The binder covers a patch of strands and loops on 50S ribosomal protein L6, where exposed isoleucines and aromatic rings lie among lysines, asparagines and a glutamate.

Target sequence: MKYINFNNEIILIKNKYLFLKKINFGEVKIPNNLIVYLEKNILFIKSINFEKKNEISFYKQILNIIYGTNKLWESEVLVSGIGYKLFLNNNKLFLNLGYSDTKSINVPNYITIELKKDRILIKSIYKDKMGNFIKKIIQIKRFDPYKKKGIYLKNNIVLKKSSKKKQ

Starting design, an 84-residue minibinder: GREEIREMVRILERALREGAPKRDLTQMMMQVAVALKAFYRARGDERRVRMLQEMKDRVFRIARGGTREDMEEWIRMMRELANQ

Folding the sequences together gives this model.
Amino acid sequence: MKYINFNNEIILIKNKYLFLKKINFGEVKIPNNLIVYLEKNILFIKSINFEKKNEISFYKQILNIIYGTNKLWESEVLVSGIGYKLFLNNNKLFLNLGYSDTKSINVPNYITIELKKDRILIKSIYKDKMGNFIKKIIQIKRFDPYKKKGIYLKNNIVLKKSSKKKQ
Amino acid sequence: GREEIREMVRILERALREGAPKRDLTQMMMQVAVALKAFYRARGDERRVRMLQEMKDRVFRIARGGTREDMEEWIRMMRELANQ
């Protein structure tokens, strides 16, 4: 069984959702294999089938959401290539990357994007959902280190050397 | 307070009648049990606090392999406790 002690966060369980608020508002669906309850400002997480992996996974997800309610998760995605253009319109990110057509991706309501000349600033309450969204963007045109063109994480160069460090 | 807990029980009873999935019902059942346990703990009623701890443990057993009849009996007992 996992537990989290809350001090300054507003927390509410309603039906199968857990709601969390401090500066930012976050929500998460309680997985079917868990029972989650709040007693004396302590959130308890218990698997119906005694599967610790499911408890740990949800526990980590909640900790990441608690962090996001205090300060949004942030990441930078770099776009390298002459003539590459990006723009936002009606919750869609449009990417002109040298293909015959302009590529597009829907921006979920939990993702905030700020475009800069050579990069995309991405912010979210949800670390895991932000990571998934970033992966989708990168897959549109993966960085080619020989041509030095494409989309990559700011820390990709560090990851190439990351046998010594994590980012 | 007590009236808020009674409302939680009524919502749970409606969800059962409307055929809500067992997984949704057991999550709601736990919320009712925790709320009512806190209510009686605040009033110093240790007998009911112990009863409600057992009712919490039953939620897990019902979730693992309980029947609709087990849920109906559990909810009926909680309604009675909420009205005392």
């Amino acid at each position: 069984m996992k537990y989290i002690n809350f001090n300054n966060e507003i927390i509410l369980i309603k039906n199968k959702y857990l709601f969390l608020k401090k500066i930012n508002f976050g929500e998460v669906k309680i997985p079917n294999n868990l029972i989650v309850y709040l007693e004396k400002n302590i959130l308890f997480i218990k698997s119906i089938n005694f599967e610790k992996k499911n408890e740990i996974s949800f526990y980590k997800q909640i900790l990441n959401i608690i962090y996001g309610t205090n300060k949004l998760w942030e990441s930078e995605v770099l776009v390298s290539g002459i003539g590459y253009k990006l723009f936002l319109n009606n919750n869609k990110l449009f990417l002109n990357l040298g293909y015959s057509d302009t590529k597009s991706i829907n921006v979920p309501n939990y993702i905030t994007i700020e475009l800069k000349k050579d990069r995309i600033l991405i912010k979210s309450i949800y670390k895991d959902k932000m990571g998934n969204f970033i992966k989708k963007i990168i897959q549109i045109k993966r960085f080619d280190p020989y041509k030095k063109k494409g989309i990559y994480l700011k820390n990709n160069i560090v990851l190439k050397k990351s046998s010594k460090k994590k980012q | 307070g007590r009236e808020e807990i009674r409302e939680m029980v009524r919502i749970l009873e409606r969800a059962l009648r409307e055929g809500a999935p067992k997984r949704d019902l057991t999550q709601m059942m736990m919320q009712v049990a925790v709320a009512l346990k806190a209510f009686y703990r605040a009033r110093g009623d240790e007998r009911r606090v112990r009863m409600l701890q057992e009712m919490k443990d039953r939620v897990f057993r019902i979730a693992r392999g309980g029947t609709r009849e087990d849920m109906e009996e559990w909810i009926r007992m909680m309604r009675e406790l909420a009205n005392q």

The target's strands present Ile35, Tyr37, Glu39 and Lys46, while its loops supply Asn15, Lys16, Ile30, Asn32, Ile48 and Phe50. The binder meets them with helices 2 and 3. Each variant is built on the baseline, the best design so far, and compared with it. All structures and effects on binding are computed predictions, not measurements.

The first variant combines D24L, Q27K and R64K, and the predicted verdict is a large loss. In the baseline, binder Asp24 forms a salt bridge with target Lys16, binder Gln27 hydrogen-bonds to the backbone of target Val36, and binder Arg64 lies against target Ile48 and Phe50. The variant cannot be placed reliably. Removing an acid and adding a lysine near target Lys16 may be unfavorable, but the substitutions cannot be judged separately.

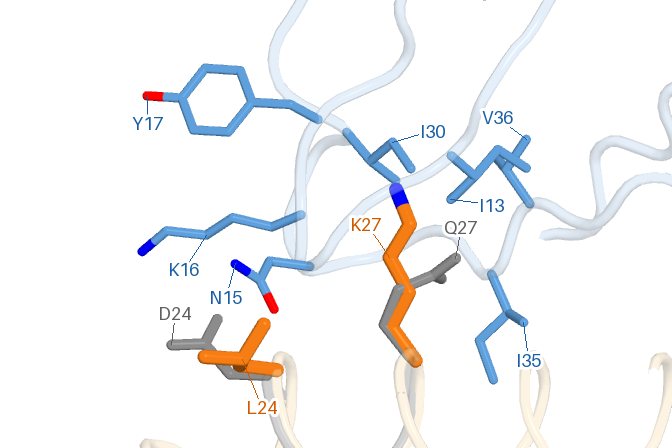
Q27K and D24L overlaid on the baseline pose near target Lys16, Ile30 and Val36, with old side chains gray, new ones orange and target residues blue. Each close-up shows one of several predicted models, with close polar atoms joined by dashes; the text follows the consensus of the predictions, so the two can differ.

According to the prediction, D24P, K56Y and F60V make the binder far worse at holding the target. No dependable pose emerges. Proline may distort helix 2, tyrosine cannot reproduce the salt bridge from binder Lys56 to target Glu39, and valine offers much less surface than binder Phe60 spreads across target Ile35, Tyr37 and Lys46.

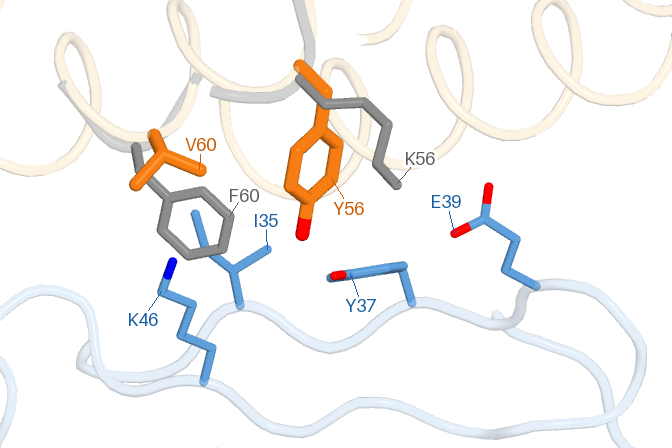
F60V and K56Y overlaid on the baseline pose, with target Ile35, Tyr37, Glu39 and Lys46.

Here I11E, in helix 1, raises predicted binding and enters the baseline. Neither side chain makes lasting contact with the target in this comparison. Elsewhere, binder Arg23 loses its hydrogen bond to target Asn32, and binder Phe60 its contact with target Tyr37. The contacts do not explain the gain.

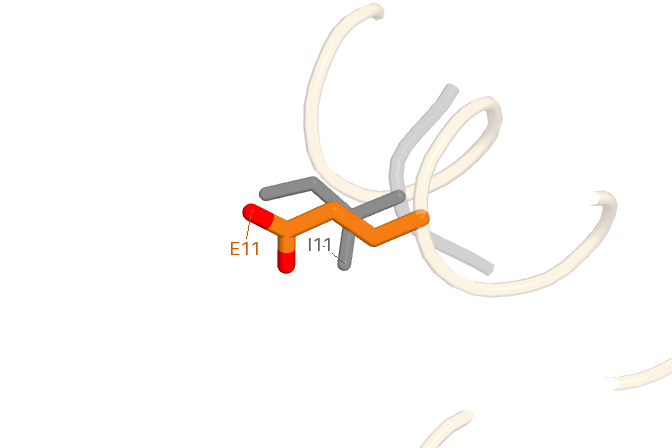
I11E, with no target residue near enough to draw.

Versus the baseline, the variant with R23H, Q31N and R64I is predicted to bind better, and all three carry forward. Binder His23 rests against target Asn32 as the arginine does. Binder Gln31 touches target Ile13 and bonds to the backbone of target Val36, whereas the shorter Asn31 bonds to the backbone of target Asn15, a residue that binder Met28 now also contacts. Binder Ile64 keeps target Phe50 but gives up Ile48. Less positive charge near the target's lysines may help, though no single substitution can take the credit.

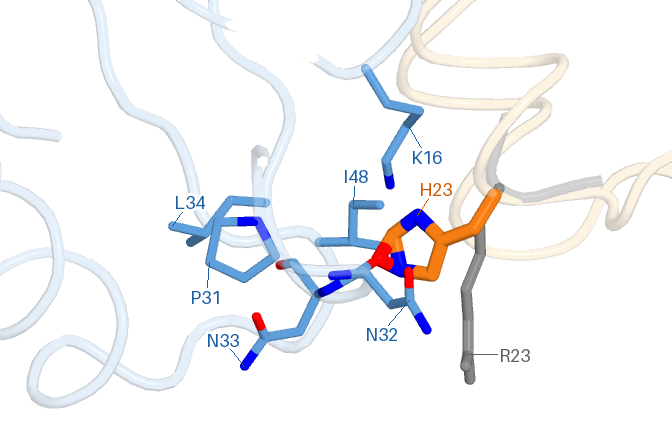
R23H beside target Lys16, Pro31 and Asn32.

All told, the H23L and F60W variant is expected to bind the target far more weakly. Binder Leu23 contacts target Ile48 instead of Asn32, and binder Trp60 keeps target Ile35 and Lys46 but loses Tyr37. Helix 2 gains contact with target Ile35 while releasing Ile30 and Asn15. This suggests a shifted helix whose new packing does not repay the lost backbone hydrogen bond from binder Asn31.

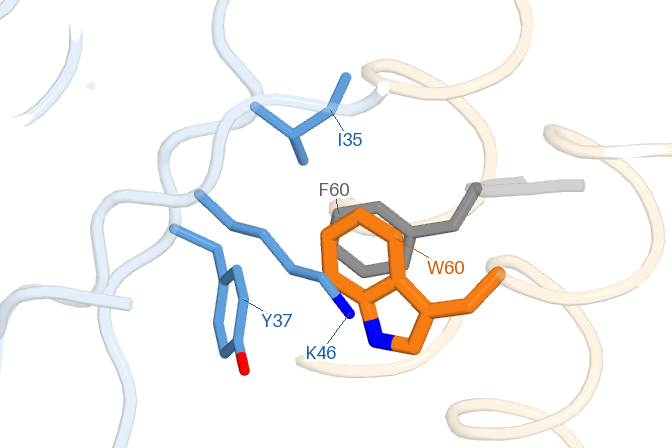
F60W with target Ile35, Tyr37 and Lys46.

For Q27M alone, the computed verdict is a large loss. Binder Met27 lies against target Ile30, Ile35 and Val36 but cannot make glutamine's hydrogen bond to the Val36 backbone. Binder Met28 and Asn31 also let go of target Asn15, although binder His23 gains bonds to the backbone of target Pro31 and Leu34. The likely lesson is that this stretch of target backbone needs a polar partner more than extra hydrophobic cover.

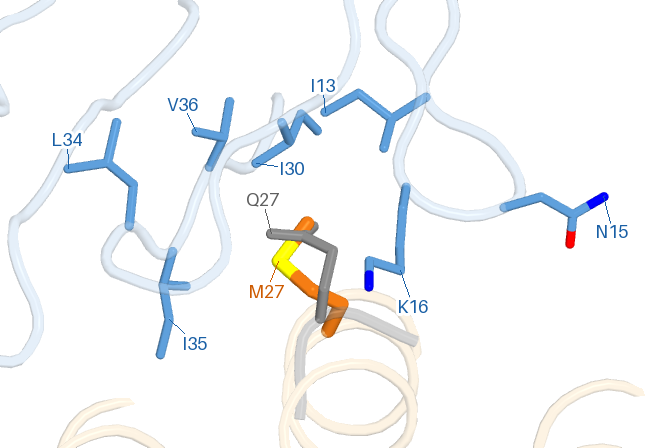
Q27M among target Asn15, Ile30, Ile35 and Val36.

According to the prediction, R41M leaves the binder about as good at holding the target, and the baseline stands. Binder Arg41, in helix 2, lies against the like-charged target Lys40, which methionine only grazes. Relief of repulsion may offset lost packing, or the position may simply matter little.

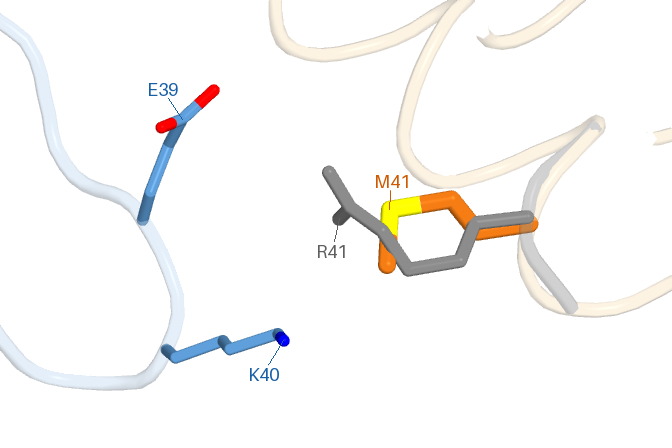
R41M near target Glu39 and Lys40.

Here D24A and Q27A sharply lower predicted binding, leaving the binder's placement uncertain. Alanines can supply neither the salt bridge to target Lys16 nor the side-chain hydrogen bond to target Val36. The result agrees with Q27M on the value of binder Gln27, though shortening position 24 may contribute.

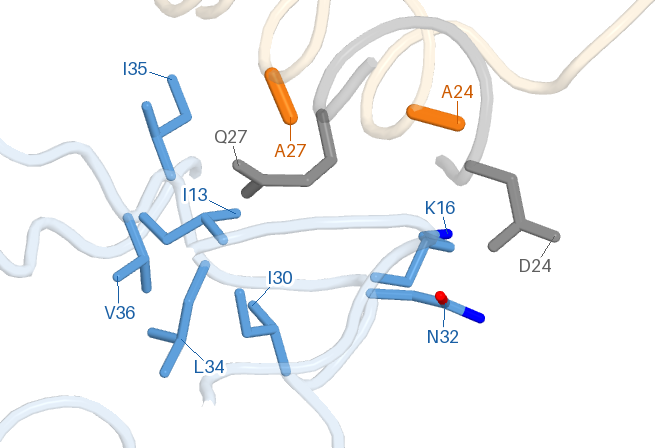
Q27A and D24A with target Lys16, Ile30 and Val36.

Versus the baseline, V34L, K56L and F60E together bind far worse in the model, which finds no trustworthy pose. All three original binder residues touch target Tyr37, so much of that ring's surroundings changes at once. Leucine also cannot pair with target Glu39, and glutamate at binder position 60 probably pays a desolvation cost against a largely nonpolar surface.

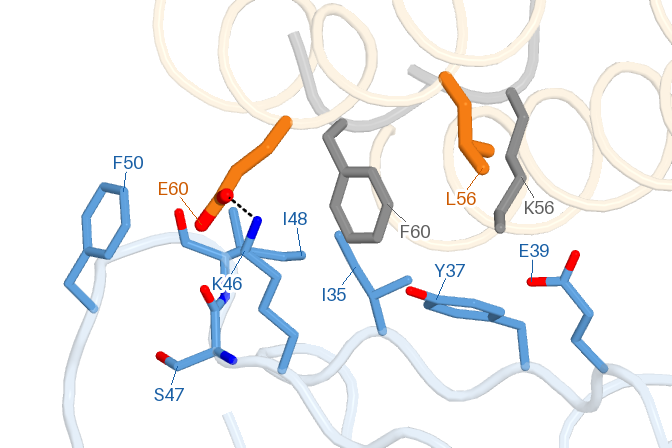
F60E and K56L with target Ile35, Tyr37, Glu39 and Lys46.

All told, the D24N and I64R variant is predicted to bind more strongly, and it becomes the baseline. Binder Asn24 stays against target Lys16 without a salt bridge, so that charge pair appears dispensable. The restored binder Arg64 touches target Ile48 as well as Phe50 and hydrogen-bonds to the Ile48 backbone. These contacts may outweigh its closeness to the positive target Lys46, but neither substitution is tested alone.

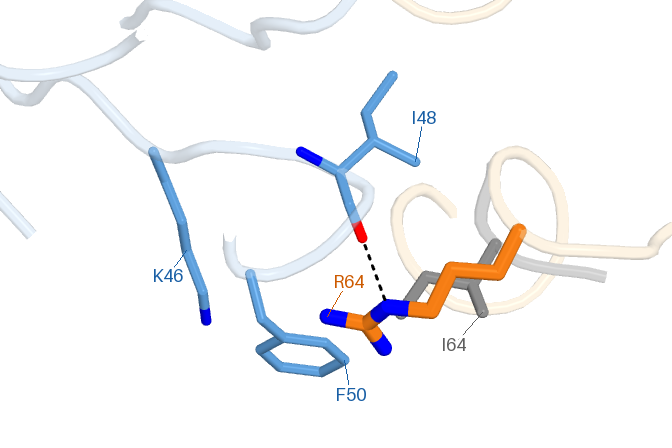
I64R beside target Lys46, Ile48 and Phe50.

For N24Q, T26Q and K37R, all in helix 2, the predicted verdict is a loss. Binder Gln24 contacts target Asn15 rather than Lys16, binder Gln26 merely brushes target Ile35 and Ile48, and binder Arg37 preserves the salt bridge to target Glu39. Binder Gln27 gains packing, but binder Asn31 loses its backbone bond, and binder Arg41 and Phe60 part from target Lys40 and Tyr37 respectively. The larger side chains may nudge the binder out of its fit.

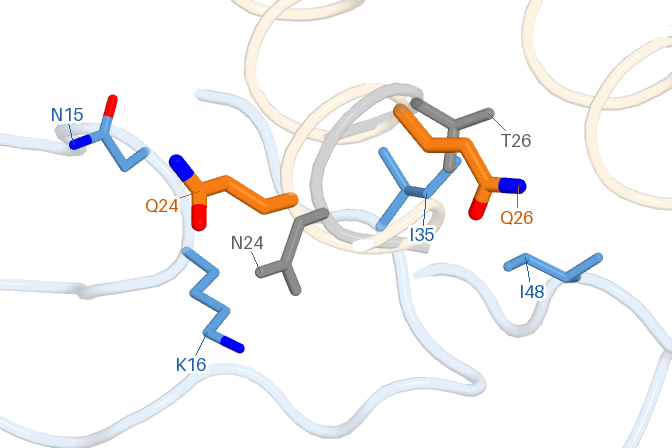
N24Q and T26Q with target Asn15, Lys16, Ile35 and Ile48.

According to the prediction, K56R and A63M in helix 3 make the binder much worse at holding the target. Binder Arg56 retains lysine's contacts with target Tyr37 and Glu39, while binder Met63 reaches target Ile35 in addition to Ile48. Crowding is possible, but the contacts do not account for the drop.

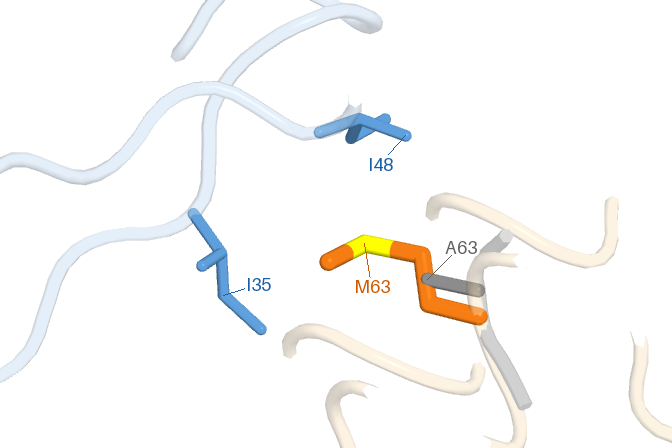
A63M with target Ile35 and Ile48.

Here H23Q, F60D and R64I greatly lower computed binding, and no reliable arrangement emerges. They replace the binder histidine bonded to target Asn32, the ring covering target Ile35 and Tyr37, and the arginine bonded to target Ile48. Since R64I also appears in an improved variant, the acid at position 60 is a likelier cause, though H23Q may share the blame.

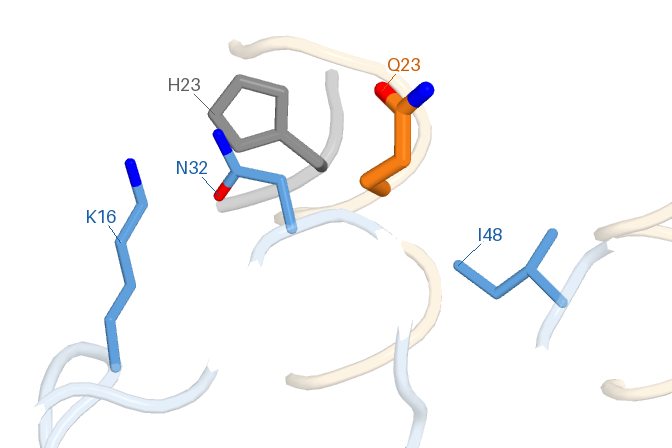
H23Q near target Lys16, Asn32 and Ile48.

Versus the baseline, the Q27H, K37E and A63L variant is expected to bind far worse. Its pose is unresolved, but each substitution has a plausible cost. Histidine may miss glutamine's bond to target Val36, glutamate faces target Glu39 with a like charge, and leucine adds bulk against target Ile48.

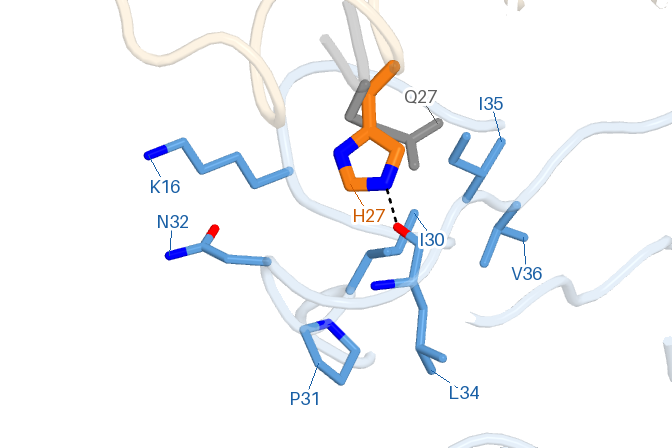
Q27H among target Lys16, Ile30 and Val36.

All told, the N31L variant binds far more weakly in the prediction and has no convincing pose. Leucine is close to asparagine in size, but its side chain cannot hydrogen-bond to the backbone of target Asn15. As the only change, it points to a need for a polar group at binder position 31.

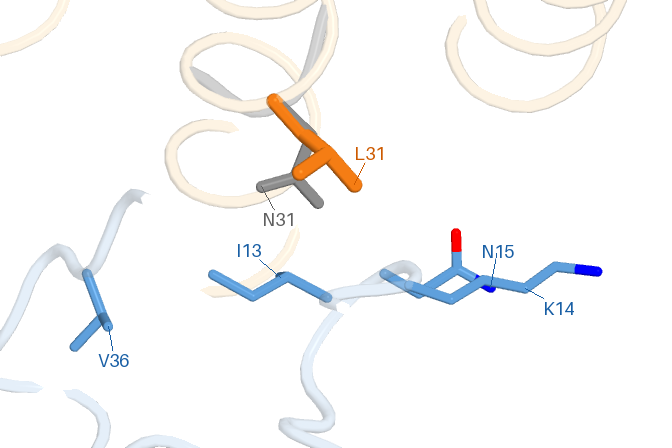
N31L overlaid on the baseline pose, with target Ile13, Lys14, Asn15 and Val36.

The best design overall is the baseline reached with D24N and I64R. It differs from the start by I11E, R23H, D24N and Q31N, and is predicted to bind far better, with a confidently modelled interface. In this complex, binder Glu11 also hydrogen-bonds to target Asn15.

Final sequence: GREEIREMVRELERALREGAPKHNLTQMMMNVAVALKAFYRARGDERRVRMLQEMKDRVFRIARGGTREDMEEWIRMMRELANQ

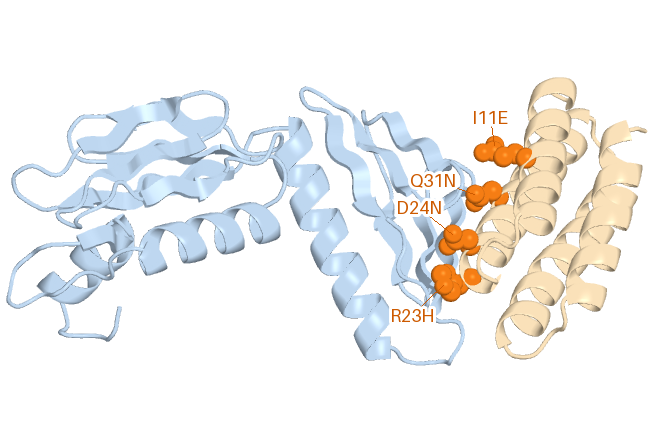
The final complex, with the target pale blue, the binder pale orange and the side chains that differ from the start as orange spheres.

The predictions favor a binder that offers amide side chains to the target's backbone, with Gln27 bonding to target Val36 and Asn31 to target Asn15. These positions have the clearest support, since a single hydrophobic substitution at either brings a large predicted loss. Nearby, they favor the polar binder residues His23 and Asn24 against target Asn32 and Lys16.

Over target Ile35 and Tyr37, the favored binder surface is nonpolar, made of Met30, Val34 and Phe60. Beside it, binder Lys37 and Lys56 pair with target Glu39, the small binder Ala63 meets target Ile48, and binder Arg64 spans target Ile48 and Phe50. Binder position 41 accepts arginine or methionine. On the weaker evidence of combined substitutions, the predictions disfavor replacing Phe60, enlarging Ala63 or placing an acid opposite target Glu39.